Varying a minibinder against archaeal Alba

The starting design was an 89-residue minibinder that laid two helices against Alba, a DNA/RNA-binding protein from Archaea. All structures here were predicted, and every verdict on binding was computed from them rather than measured.

Target sequence: MNVADNNTIFIGKKPTENYVFSTIMLFTNGASEVSIKARGMAIKRAVDVAEIVRNRMESMMKTQVKYQDIKIATEKVQREDGESNVSSIEIVLKK

Starting design: DVEEEVIDFALRVMALLLASGPFLDPDDPDDVAFGRDFRLAAKVMLRNRRKFEREYQRLLARASGRGKRILRRLRRLILKEMEKIKAEQ

From the binder's first helix, F9, V13 and M14 gathered around Alba's F21, while E5 and V6 reached Alba's M60 and M61. From the second, D37, L40, A41 and V44 lined the target helix between F21 and N29. Binder residues D28 and D31 formed salt bridges with Alba's K14. Each step edited the best binder so far, the incumbent, and was judged against it.

Step 1. With V to Y at position 6, F to E at 9 and F to L at 34, the design was predicted to bind worse. It had no reliable pose. Binder F9 had rested against Alba's F21, I24, R56 and M60, a largely nonpolar patch that probably suits glutamate poorly, though the other edits may share the blame.

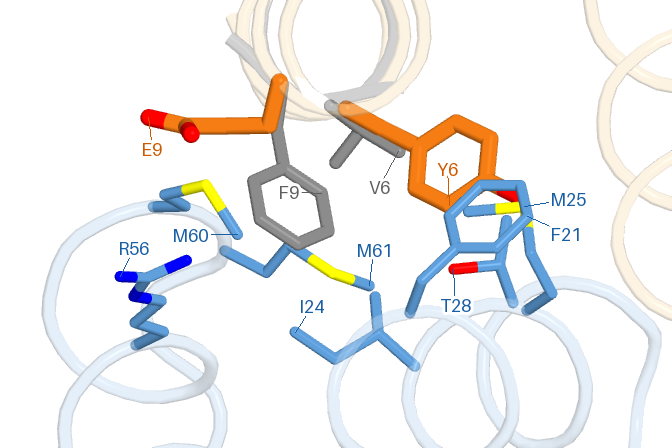
F to E at 9 and V to Y at 6, overlaid on the earlier pose near Alba's F21, I24, M60 and M61, with old side chains gray, new ones orange and target residues blue. Here and below, any dashes link polar atoms that lie close in one sampled model; a bond that most other predictions lack is treated as absent in the text.

Step 2. Changing A to Q at position 33 was computed to be favorable, giving a new incumbent. The alanine, in the second helix, had made no lasting contact, whereas the longer glutamine hydrogen-bonded to the backbone of F10 in an Alba strand. Binder D30 also gained a hydrogen bond to the backbone of Alba's K13.

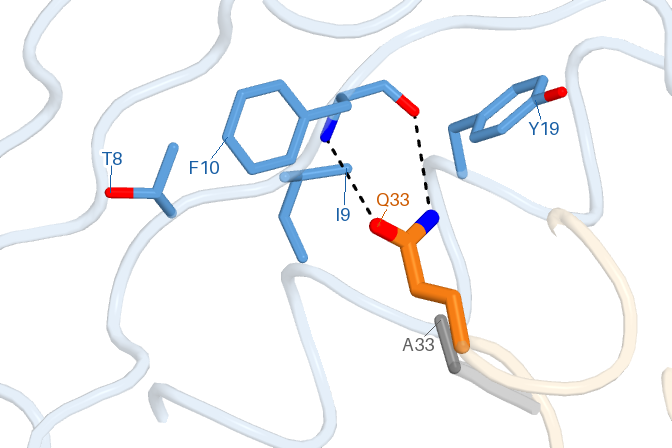
A to Q at 33, beside Alba's T8, I9, F10 and Y19.

Step 3. The edit D to W at position 31 was predicted to bind far worse. The aspartate had paired with Alba's K14, and the variant could not be placed with confidence. A bulky, neutral ring cannot form that salt bridge and may also have been hard to accommodate.

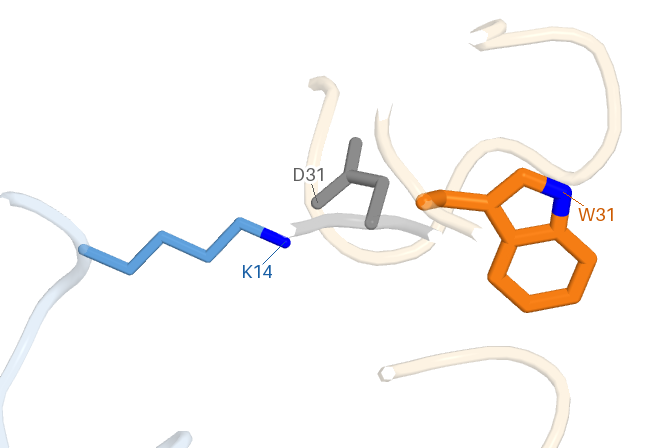
D to W at 31, with Alba's K14.

Step 4. Together, E to D at position 5, Q to I at 33 and F to D at 38 were computed to be strongly unfavorable. No dependable pose emerged. Isoleucine's side chain cannot keep the hydrogen bond to Alba's F10, and aspartate at 38 would bring charge near Alba's F21, but neither effect was isolated.

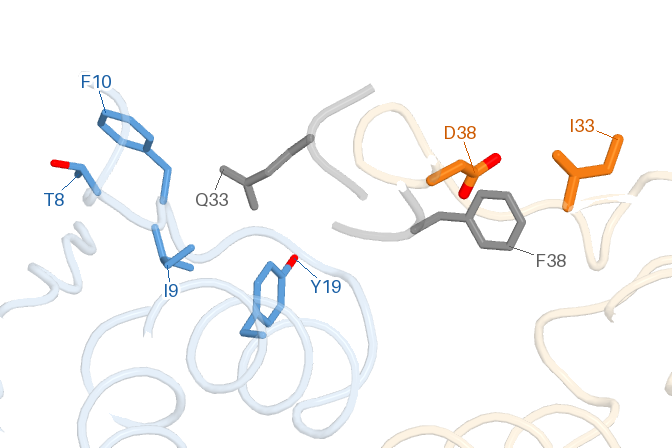
Q to I at 33 and F to D at 38, overlaid on the earlier pose by Alba's T8, I9, F10 and Y19.

Step 5. Predicted binding was worse after R to V at position 36. The arginine had only grazed Alba's N6, T8 and I9, and valine made no persistent contact. Binder Q33 also lost its bond to Alba's F10, suggesting that the long arginine helped hold this stretch of helix against the strand.

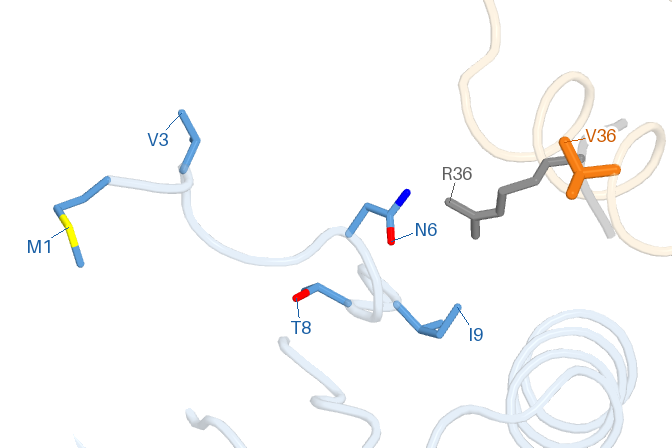
R to V at 36, near Alba's N6, T8 and I9.

Step 6. A variant carrying V to S at position 6, F to R at 34 and R to Y at 36 was predicted to bind much worse. Its placement was uncertain. Binder V6 had nestled against Alba's M60 and M61, so trading it for a small polar serine was one plausible cost.

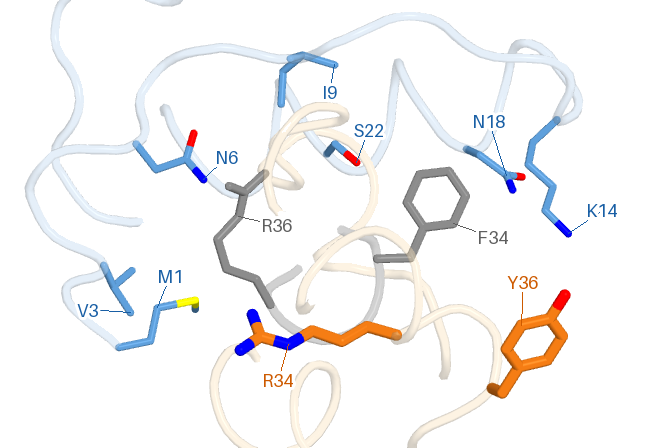
R to Y at 36 and F to R at 34, overlaid on the earlier pose with Alba's N6, I9, K14 and N18.

Step 7. Combining E to I at position 5, F to T at 9 and D to R at 37 was computed to be highly unfavorable. There was no trustworthy pose to inspect. Threonine removed the ring that had covered Alba's V20, F21 and I24, while arginine may have been too long for the spot where aspartate met Alba's F21 and S22.

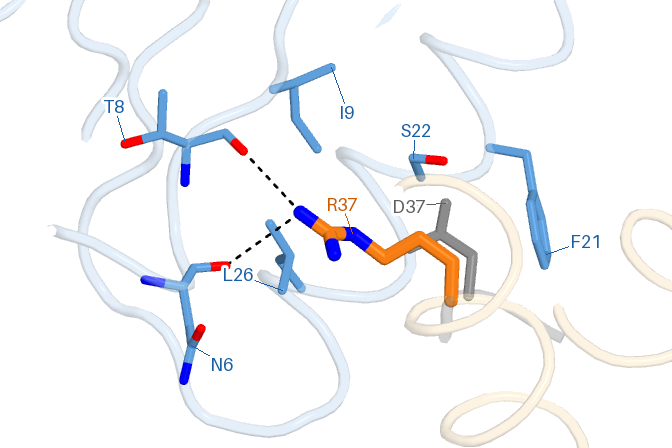
D to R at 37, among Alba's I9, F21, S22 and L26.

Step 8. With E to P at position 3, the design was predicted to bind better and became the incumbent. The glutamate, in the loop before the first helix, had no regular partner. Proline settled against Alba's M61 as binder V2 gave up that contact, and its rigid, nonpolar ring may have matched the methionine better.

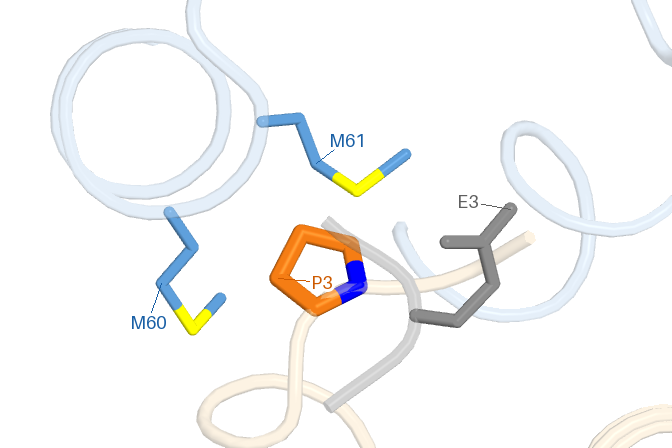
E to P at 3, beside Alba's M60 and M61.

Step 9. Swapping D to H at position 30 was computed to be unfavorable. The aspartate had leaned on Alba's K14 and Y19 and hydrogen-bonded to the tyrosine, and histidine kept none of this. A short acid seems well suited to a site offering both a lysine and a hydroxyl.

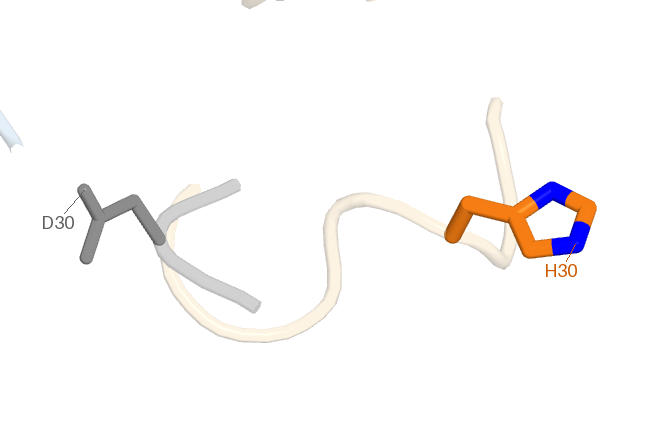
D to H at 30, with the old binder overlaid on the new pose and no target residue near enough to draw.

Step 10. The design with A to Y at position 41 was predicted to bind far worse. Tyrosine touched the same Alba residues as alanine, F21 and M25, but binder L40 lost M25 while binder V13 gained Alba's E17. The large ring probably disturbed a close fit between the helices.

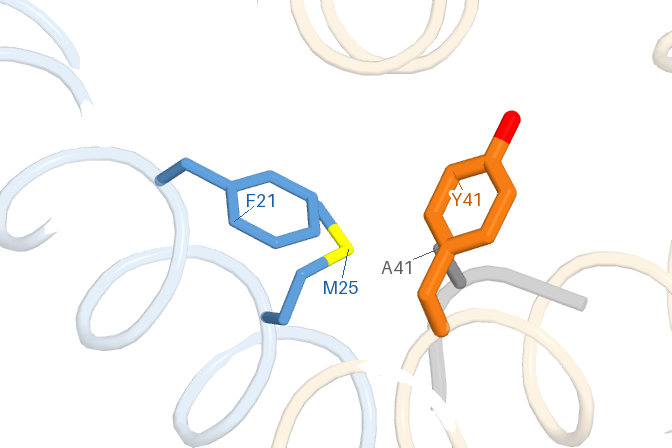
A to Y at 41, against Alba's F21 and M25.

Step 11. The edits E to F at position 5, A to Y at 10 and D to W at 37 were computed to be very unfavorable. The original residues had met Alba's M60, F21 and S22, and the variant found no convincing pose. Adding three aromatic side chains to that face likely overcrowded it.

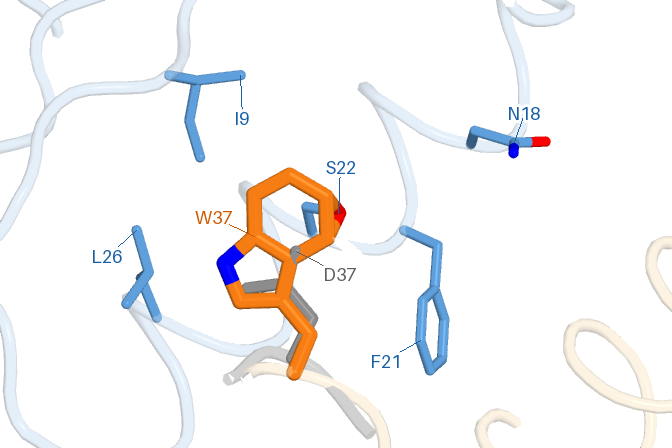
D to W at 37, near Alba's N18, F21, S22 and L26.

Step 12. After L to K at position 17, the design was predicted to bind far better and took over as incumbent. Leucine, in the first helix, had sat against Alba's N18, which lysine only brushed. Binder V13 gained contact with Alba's E17, while binder D31 lost its salt bridge to Alba's K14. Lysine may suit this polar neighborhood, but the contacts do not explain so large a gain.

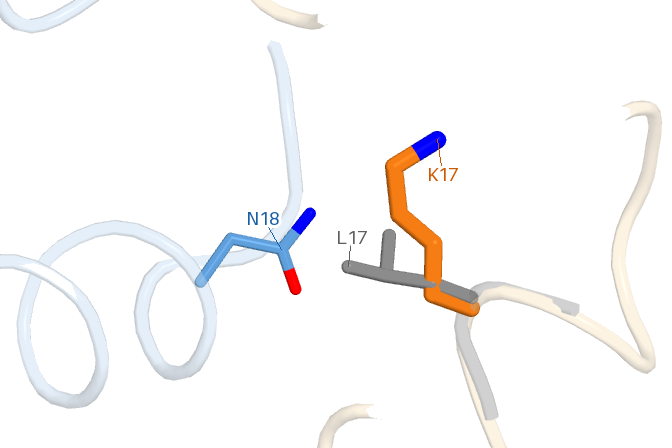
L to K at 17, with Alba's N18.

Step 13. Making L to I at position 11, V to I at 32 and D to A at 37 was computed to be favorable, and all three were carried forward. Positions 11 and 32 stayed clear of the target. Alanine still met Alba's F21 and S22 without aspartate's hydrogen bond, and binder F9 lost touch with Alba's R56. Removing a charge beside Alba's F21 may have helped, although no edit was tested alone.

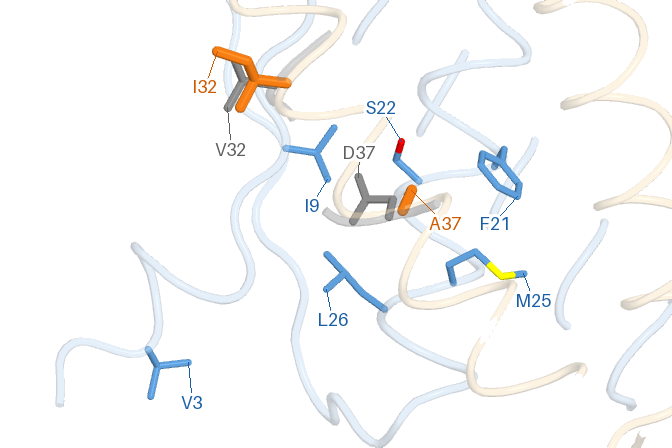
D to A at 37 and V to I at 32, with Alba's I9, F21, S22 and M25.

Step 14. On its own, A to Y at position 10 was predicted to bind much worse. Tyrosine kept alanine's contact with Alba's F21, reached its M25 and hydrogen-bonded to its T28. However, binder V2, F9 and L40 lost Alba's T28, V20 and L26 respectively, as though making room for the ring had loosened the surrounding fit.

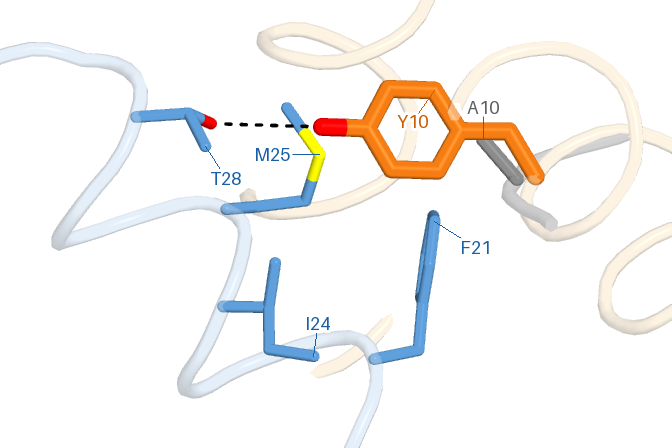
A to Y at 10, among Alba's F21, I24, M25 and T28.

Step 15. The combination of D to Q at position 31, F to Y at 38 and K to S at 43 was computed to be unfavorable. The salt bridge from binder D31 to Alba's K14, present again in the incumbent, vanished with glutamine. That is a plausible cause, though changes to the faint contacts at 38 and 43 could also have mattered.

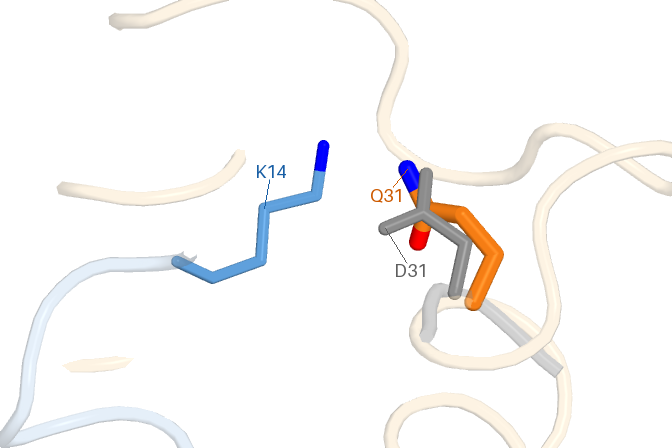
D to Q at 31, with Alba's K14.

Step 16. Predicted binding was far worse with P to D at position 3, F to N at 34 and L to A at 40. Position 3 lost Alba's M61, position 34 left Alba's N18 and F21, and position 40 gave up Alba's L26 and a hydrogen bond to its N29. New contacts elsewhere, including some along the target strand, apparently could not replace the lost nonpolar packing.

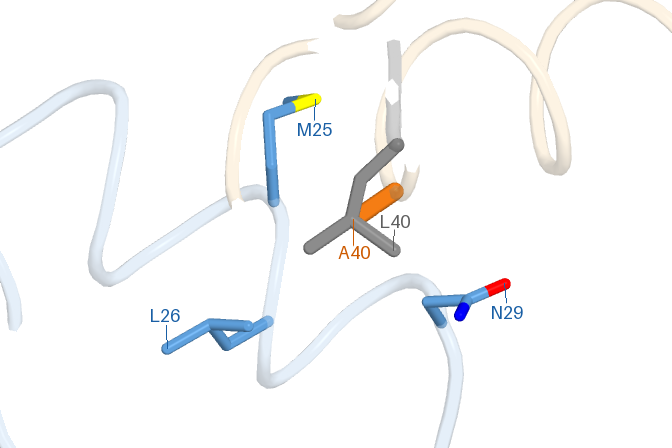
L to A at 40, beside Alba's M25, L26 and N29.

Step 17. Changing A to I at position 10, V to K at 13 and A to W at 37 was computed to be strongly unfavorable. All three original residues had touched Alba's F21, and the variant had no reliable placement. Extra bulk and charge around that ring probably spoiled the fit.

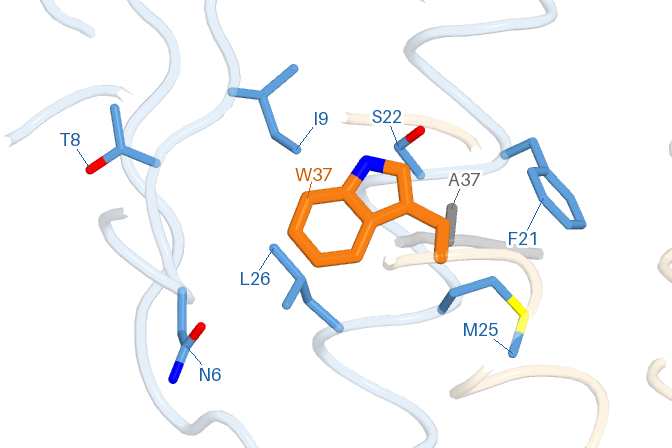
A to W at 37, near Alba's F21, S22, M25 and L26.

The best design overall was the incumbent from step 13, predicted to bind far better than the start and with a confidently modelled interface. It carried E to P at 3, L to I at 11, L to K at 17, V to I at 32, A to Q at 33 and D to A at 37.

Final design: DVPEEVIDFAIRVMALKLASGPFLDPDDPDDIQFGRAFRLAAKVMLRNRRKFEREYQRLLARASGRGKRILRRLRRLILKEMEKIKAEQ

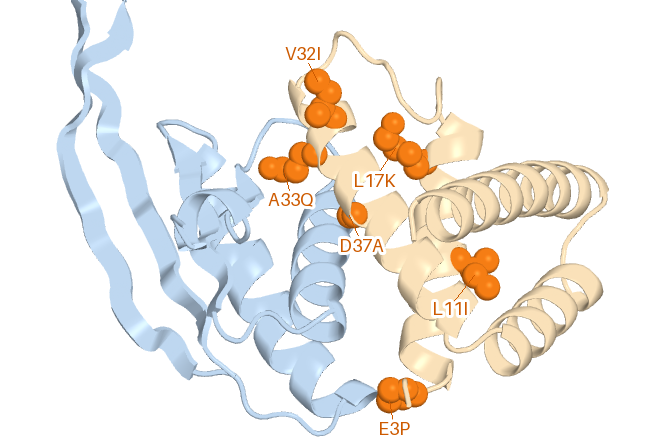
The final complex, with Alba pale blue, the binder pale orange and side chains that differ from the start as orange spheres.

The predictions favored a close nonpolar fit around Alba's F21 and M25, built from binder F9, V13, M14, F34 and L40, with small alanines at 10, 37 and 41. Binder P3 and V6 extended that surface to Alba's M60 and M61. At the polar edge, they favored acids at binder positions 30 and 31, facing Alba's K14 and Y19, and glutamine at 33 to reach the strand backbone, with arginine retained at 36. Lysine was much preferred to leucine at 17, even though it ended up near the like charge of Alba's K14.

The predictions went against large side chains at binder positions 10, 37 and 41, even where these added contacts, and against giving up the acids at 30 and 31. Variants with polar replacements for binder F9 also fared poorly, though for positions 9 and 37 the evidence came only from combined edits.